The binder covered a patch on an N-acetyltransferase from Halobacteria where the end of a helix, several strands and the neighbouring loops meet. Aromatic and aliphatic side chains lay there among charged and polar ones.

The target sequence was: MTDLAIVELGPEDADDYLELYRGFEWWADRDRANVERALEHTPLAVGLREAGELVAAARTLTDFVYYAKVYDVVVAESRRGEGFGARLMEAVTETAALDSVDVLELRCREGLVPFYEGAGFEVDDVRADVDGHDEAFVTMNYQR

The starting design, a helical minibinder of 89 residues, was: MTAEERAEKLAKVLRAQIEDARELGEEDELLDDLKYAIVISMYGLGVYIEENPDEEIKELLKEAYEIVKKDYKEKSKETLRGYYFGFKF

Predicted complex (target, then binder):
Amino acid sequence: MTDLAIVELGPEDADDYLELYRGFEWWADRDRANVERALEHTPLAVGLREAGELVAAARTLTDFVYYAKVYDVVVAESRRGEGFGARLMEAVTETAALDSVDVLELRCREGLVPFYEGAGFEVDDVRADVDGHDEAFVTMNYQR
Amino acid sequence: MTAEERAEKLAKVLRAQIEDARELGEEDELLDDLKYAIVISMYGLGVYIEENPDEEIKELLKEAYEIVKKDYKEKSKETLRGYYFGFKF
């Protein structure tokens, strides 16, 4: 595992985050203005940079008191399988910015449950076929 | 981060959220997602001002409340699965 710089992302990082979205079919159509706006609305966004390259990122919507919801967890397409996802989730769950927060919540596709369990999250609720998708969405929680 | 630094981040974020919510109009489908985000920011600032009175933050919270008021208790419930208490502004 290569050492990485853990960074906080802001609207100025919109181009880099946009490139990460391009690696996912369901996010490939996001545009720069909306990515910048989303980051402006995001109290805490965490990224991993290797030699200046943004290789992984996640956004959190949080009150900085009790609750954080983790969104848009993404690893650069060309860098998958190198452990950056696990490292990102460690950065998110361990960040001092969320020291006051009791619980982190996320939703993921069922196939990703083992990954998030490896990061310390536990399944809370399963909703099969709620949106007409083939795969169930799962709510998972990390108690801090 | 200190409590003051977290409040500053939330206030900046909430101001941006309010500005964009006003531009979306009531028929925009994205407004519901933005109202959810607004309620979370409001809660954090509400807790902060209980011990750190701040008139600018109080006015900001009143502006935010006007955007979300019909949905406020429902959105608060969604964030903490029934543990989230409401604010009075």

Every structure and binding outcome here came from computation, not experiment.

At the start, binder helix 1 ran along the target's His41, Pro43 and Phe64. Helix 2 crossed the target stretch from Leu61 to Lys69, while helix 3 and the following loop reached the target's Tyr67, Glu105 and Asp124. Each design was made from the parent sequence, meaning the best one so far.

With D28E, the target was predicted to be held more weakly. Neither aspartate nor glutamate at this binder loop position kept a steady contact with the target. Elsewhere, binder Tyr36 lost its hydrogen bond to target Tyr67, but the local contacts did not explain the decline. The mutation was dropped.

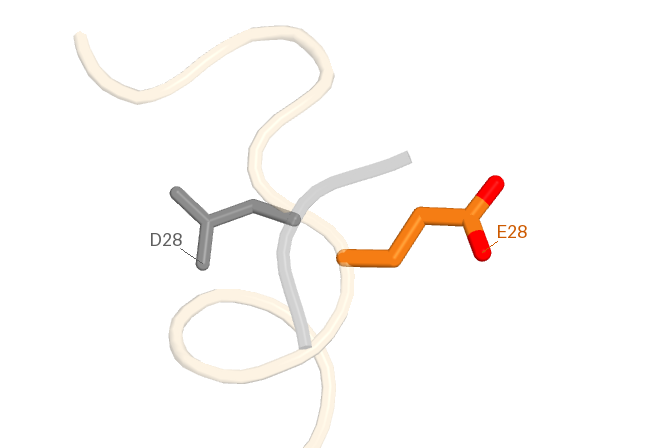
D28E, with no target residue near enough to draw; close-ups show old side chains in gray, new ones in orange and target residues in blue. Throughout, dashed lines are the polar contacts of just the one model drawn; the discussion ignores those that don't recur across predictions.

G44Y likely made a far poorer binder than the parent sequence and was discarded. Binder Gly44, in helix 2, had only grazed target Asp63 and Val65, and the tyrosine design could not be placed reliably on the target. Glycine has no side chain, so the helix probably lay too close to the target to admit a ring.

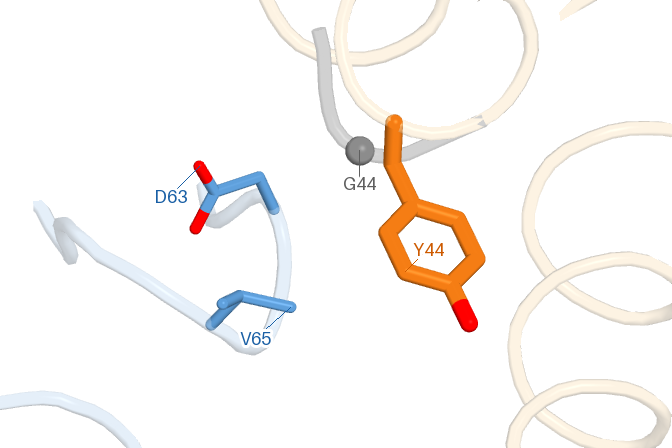
G44Y beside target Asp63 and Val65.

The R6K design was modelled to engage the target more strongly than the parent sequence did. In helix 1, lysine preserved the arginine's contact with target Phe64 and added a salt bridge to Asp99 and a hydrogen bond to Ser100. Its compact charged tip seemed better placed for that target loop, while its hydrocarbon stem could still lie against the ring. R6K was carried forward.

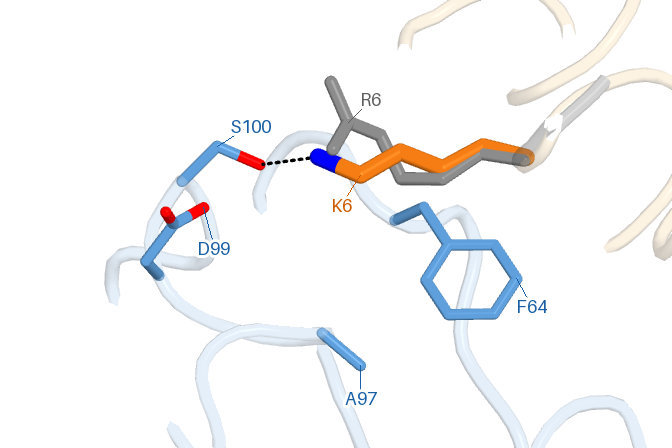
R6K with target Phe64, Ala97, Asp99 and Ser100.

With K9R in place, the binder was expected to bind better. Lys9, also in helix 1, had paired with target Glu8 and rested against Phe64. Arginine did both, and also leaned on target Pro43 and hydrogen-bonded to its backbone. Its broad guanidinium group plausibly served the acid and the backbone at once. K9R joined the parent sequence.

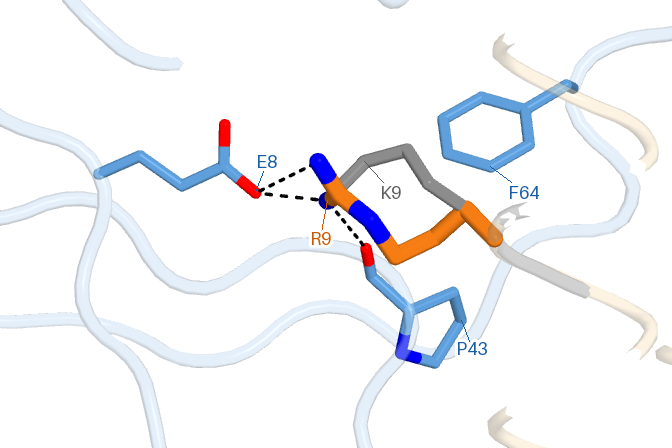
K9R with target Glu8, Pro43 and Phe64.

G44R yielded a far looser binder in the prediction and was rejected. Where glycine had brushed target Asp63 and Val65, arginine left no dependable bound arrangement. A positive charge might have suited Asp63, but this flexible chain fared as badly as the aromatic ring, which pointed to a lack of room.

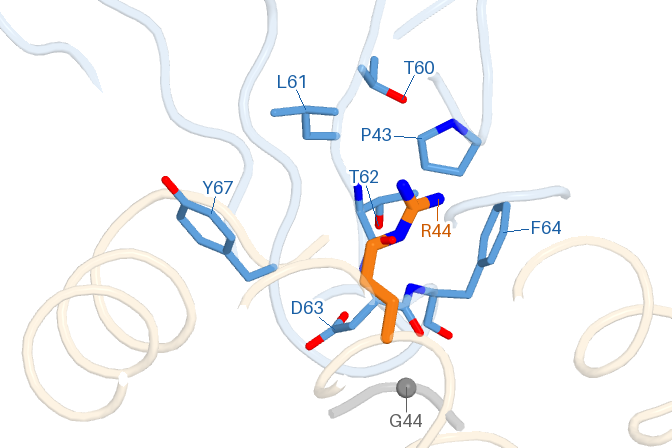
G44R laid onto the earlier design's pose, near target Pro43, Thr60 to Phe64, and Tyr67.

The K6R design was computed to associate less readily than the parent sequence. Restoring the original arginine maintained the contact with target Phe64 but gave up the salt bridge to Asp99. Elsewhere, binder Ala16 parted from target Glu40 and binder Tyr36 met target Leu61. The preference for Lys6 thus held with Arg9 present, and lysine stayed.

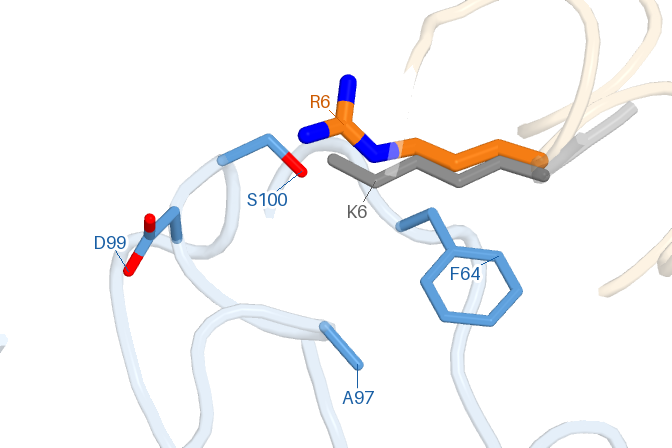
K6R with target Phe64, Ala97, Asp99 and Ser100.

A16S was predicted to weaken the hold on the target. The methyl group of Ala16, in binder helix 1, had sat against target Glu40, whereas serine only skimmed Glu40 and His41. A hydroxyl without a steady partner, in a residue less suited to helices, may have been the cost. Although binder Tyr36 gained contact with target Leu61, the design was set aside.

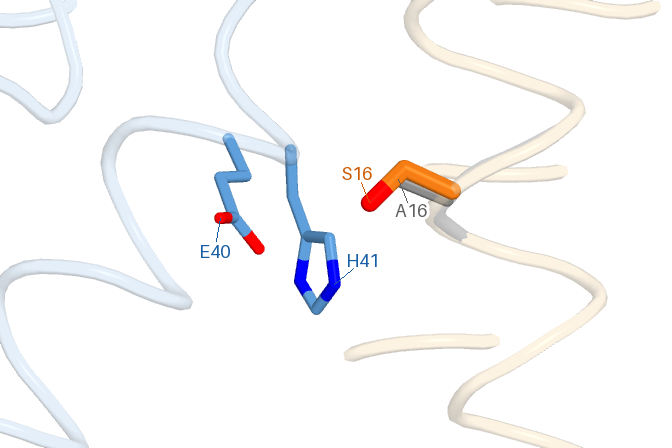
A16S next to target Glu40 and His41.

Y43N gave a better predicted binder than the parent sequence. Tyr43, in binder helix 2, had lain against target Asp63 and Tyr66; asparagine traded that packing for a hydrogen bond to Asp63. A small amide was probably a better neighbour for the carboxylate than a bulky ring, even though it covered less surface. Y43N was kept.

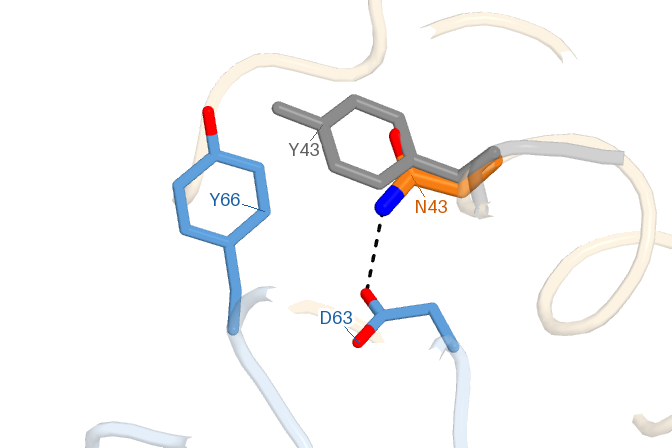
Y43N with target Asp63 and Tyr66.

In the model, the Y83K design engaged the target about as strongly as the parent sequence did. Tyr83, in the loop after binder helix 3, had no lasting target contact, and lysine formed a salt bridge with target Asp102. Ion pairs on exposed loops often bring little because water competes for both charges, which may have applied here. Tyr83 remained.

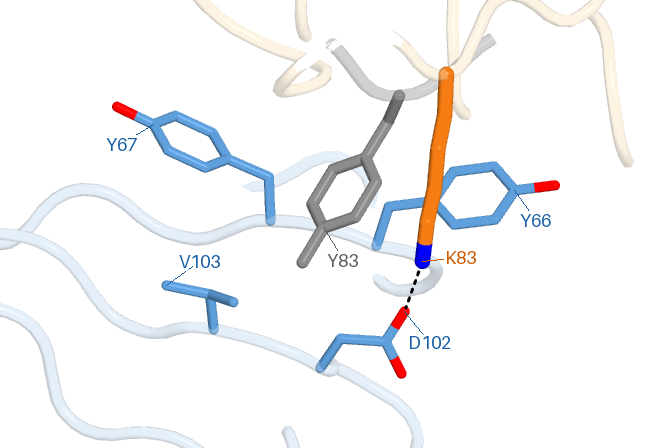
Y83K with target Tyr66, Tyr67, Asp102 and Val103.

With D33Y and Y36L together in helix 2, the binder was expected to bind better. Asp33 had lacked a steady partner, but Tyr33 hydrogen-bonded to target Arg59 and settled against Leu61 and Tyr71. Binder Tyr36 had touched target Leu61 and hydrogen-bonded to Tyr67, whereas Leu36 only grazed Lys69 and Tyr71. The binder shifted, and its Asp20 lost packing against target Arg37. An aromatic ring may have fitted the target's strands better from position 33, though neither mutation was tested alone. Both were carried forward.

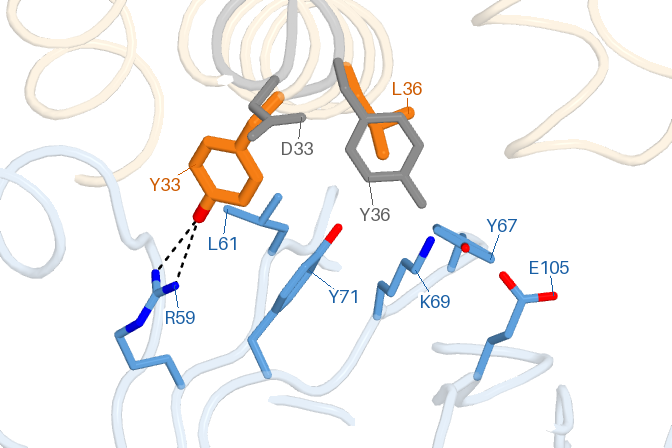
D33Y and Y36L with target Arg59, Leu61, Tyr67, Lys69, Tyr71 and Glu105.

Y33L and R81H, applied together, yielded a looser modelled binder. Leu33 retained none of the tyrosine's contacts with target Arg59, Leu61 and Tyr71. In the binder loop after helix 3, His81 rested on target Tyr67 in place of the arginine's salt bridges to Glu105 and Asp124. The binder moved, and its Asp20 paired with target Arg37. Either set of losses could have caused the decline, and neither mutation was kept.

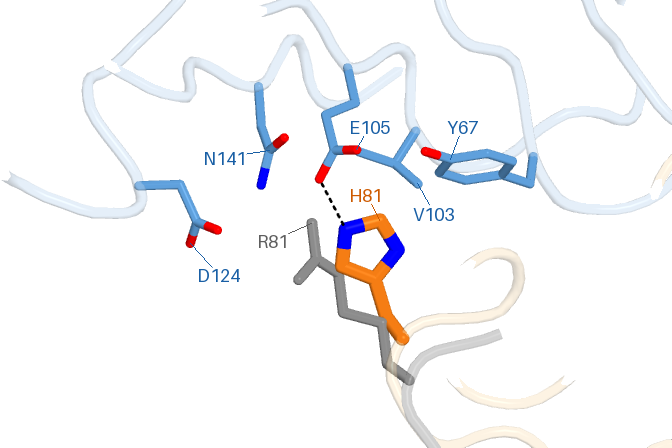
R81H with target Tyr67, Val103, Glu105, Asp124 and Asn141.

The L34Y design was computed to associate about as readily as the parent sequence. Both leucine and tyrosine at this helix 2 position lay against target His41. Nearby, binder Ala16 switched from target Glu40 to His41, and binder Asp20 left His41 for packing and a salt bridge with target Arg37. These exchanges apparently balanced out, and Leu34 stayed.

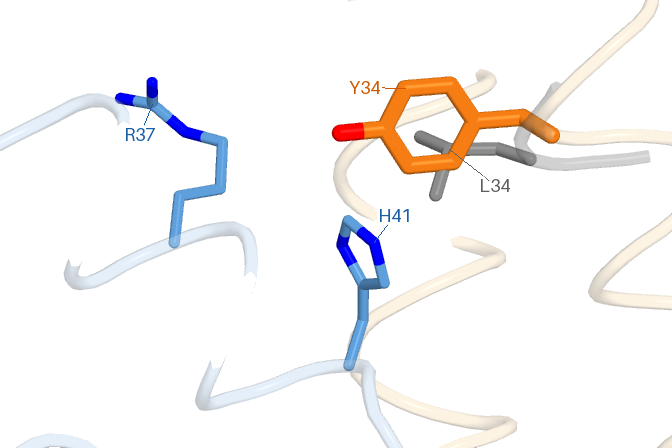
L34Y beside target Arg37 and His41.

With R81G, the target was predicted to be held about equally tightly. Glycine removed the salt bridges to target Glu105 and Asp124, made no steady contact of its own, and came with a shift in the binder's position. Those bridges seemed to be worth little, unless the shift made up for them. The parent sequence was unchanged.

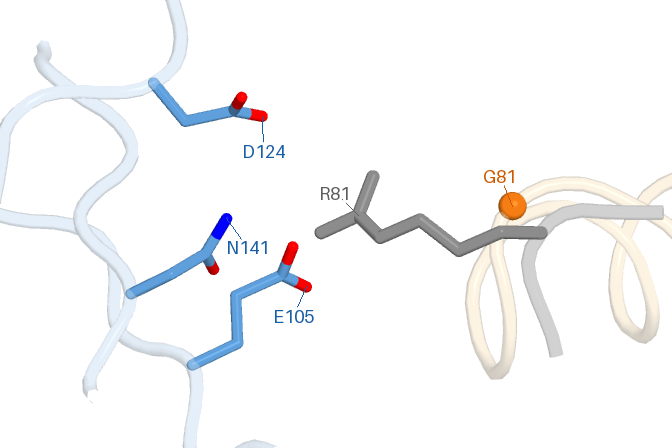
R81G with target Glu105, Asp124 and Asn141.

D20L with V47L gave a poorer predicted binder than the parent sequence. Asp20, in binder helix 1, had touched and hydrogen-bonded to target His41, though it sat near the like charge of Glu40; Leu20 leaned on Arg37 instead. In helix 2, Leu47 met target Val65 and Tyr66 just as valine had. New contacts from binder Ala16 and Tyr33 to target His41, and a salt bridge from binder Glu23 to target Arg37, did not rescue the design. Lost polarity at position 20 or added bulk at 47 could have been responsible, and both mutations were dropped.

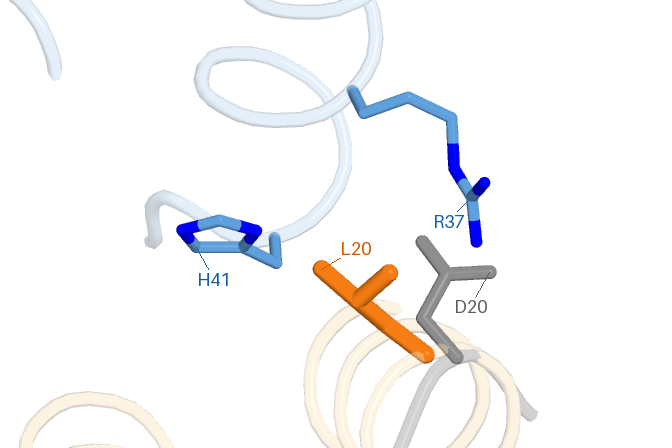
D20L with target Arg37 and His41.

The R81N design was modelled to engage the target about as strongly as the parent sequence and was not adopted. Like glycine, asparagine gave up the bridges to target Glu105 and Asp124, found no steady partner, and left the binder repositioned. This tolerance suggested that the decline with Y33L and R81H owed more to losing Tyr33, although His81 was never tested alone.

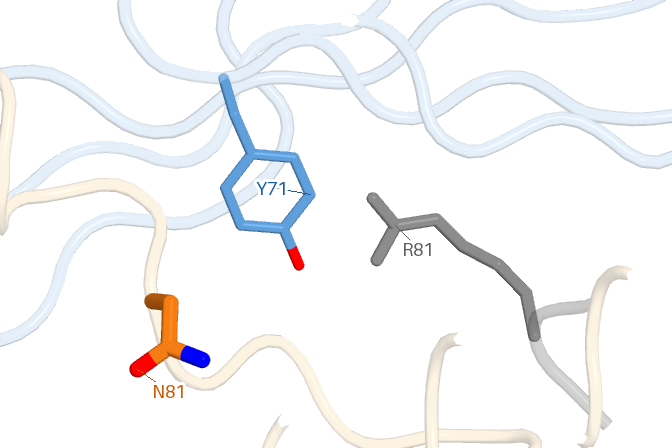
R81N near target Tyr71, with the old binder laid onto the new pose.

With L80Y in place, the binder was expected to bind about the same. Leu80, in helix 3, had touched target Tyr67 in the starting design, but by this stage it had no steady contact, and tyrosine made none either. The larger ring apparently had nothing to gain or disturb, and leucine was retained.

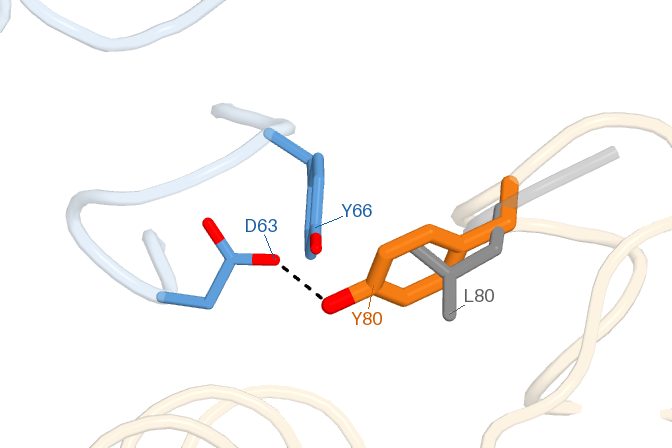
L80Y with target Asp63 and Tyr66.

L10Y combined with R81I yielded a far looser binder in the prediction and was discarded. Leu10, in binder helix 1, had nestled among target Pro43, Asp63 and Phe64, while Arg81 had paired with target Glu105 and Asp124. The new design had no trustworthy placement from which to read contacts. Since position 81 had tolerated glycine and asparagine, crowding by Tyr10 was the likelier cause, though no design isolated it.

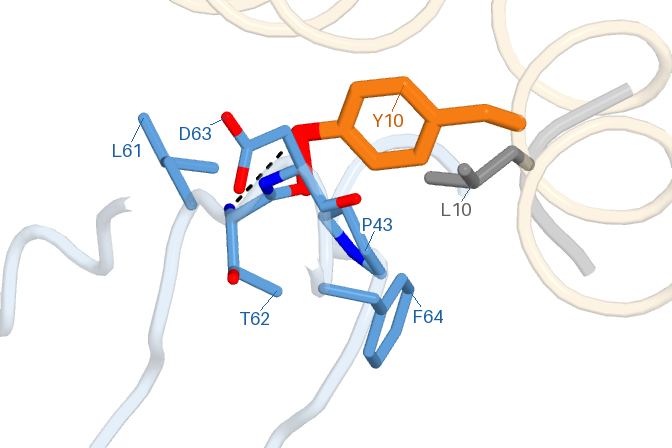
L10Y with target Pro43, Leu61, Thr62, Asp63 and Phe64.

The D20Q design was computed to associate about as readily as the parent sequence. Glutamine preserved the packing and hydrogen bond with target His41, removed the like charge near Glu40, and both touched Arg37 and hydrogen-bonded to its backbone. Binder Tyr33 also gained packing and a hydrogen bond with target His41. These favorable-looking contacts did not explain the unchanged outcome, and Asp20 stayed.

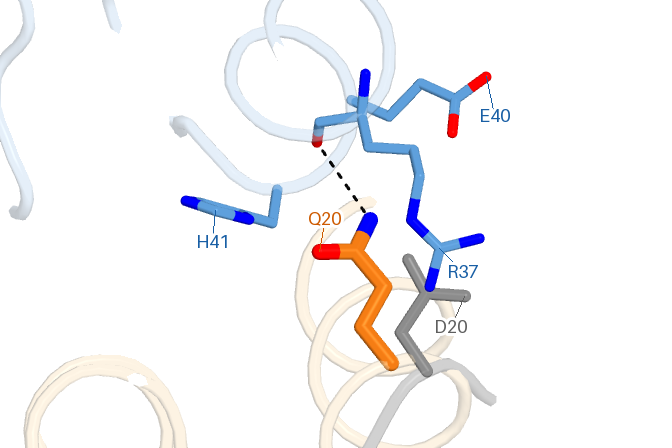
D20Q with target Arg37, Glu40 and His41.

The best design overall was the one that added D33Y and Y36L to R6K, K9R and Y43N. It was predicted to bind far better than the starting design, with a confidently modelled interface.

Its sequence was: MTAEEKAERLAKVLRAQIEDARELGEEDELLDYLKLAIVISMNGLGVYIEENPDEEIKELLKEAYEIVKKDYKEKSKETLRGYYFGFKF

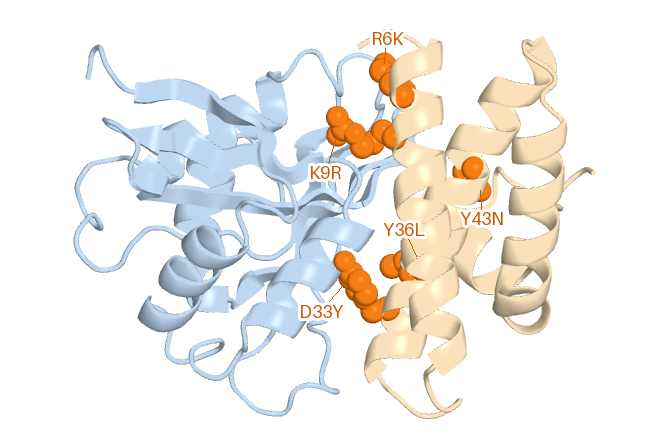
The whole final complex, with the target in pale blue, the binder in pale orange and the side chains that differ from the start as orange spheres.

Along binder helix 1, the predictions favored long basic side chains beside target Phe64: lysine at position 6, and arginine at 9, which also reached target Glu8 and Pro43. The two were not interchangeable, although the Lys6 salt bridge to target Asp99 was absent from the final model. Modest nonpolar side chains at binder Leu10, Val13 and Ala16 supplied close packing, while Gln17 and Asp20 offered hydrogen bonds around target His41. Glutamine served equally well at position 20.

On binder helix 2, they favored tyrosine at 33 against target Arg59, Leu61 and Tyr71, together with leucine at 36, as well as a small polar residue at 43 and glycine at 44. The Asn43 hydrogen bond likewise did not persist in the final model, so the reason for that preference remained tentative. Binder Leu34, Ala37, Ile40 and Val47 completed the nonpolar face, and Thr79 in helix 3 touched target Tyr67.

The predictions argued most strongly against large side chains at binder position 44 and, less certainly, at 10. They also disfavored serine at 16, glutamate at 28, leucines at 20 and 47 together, and probably leucine at 33. Single mutations at binder positions 80, 81 and 83 made little predicted difference, even when salt bridges came or went, so the fit of the first two helices appeared to matter most.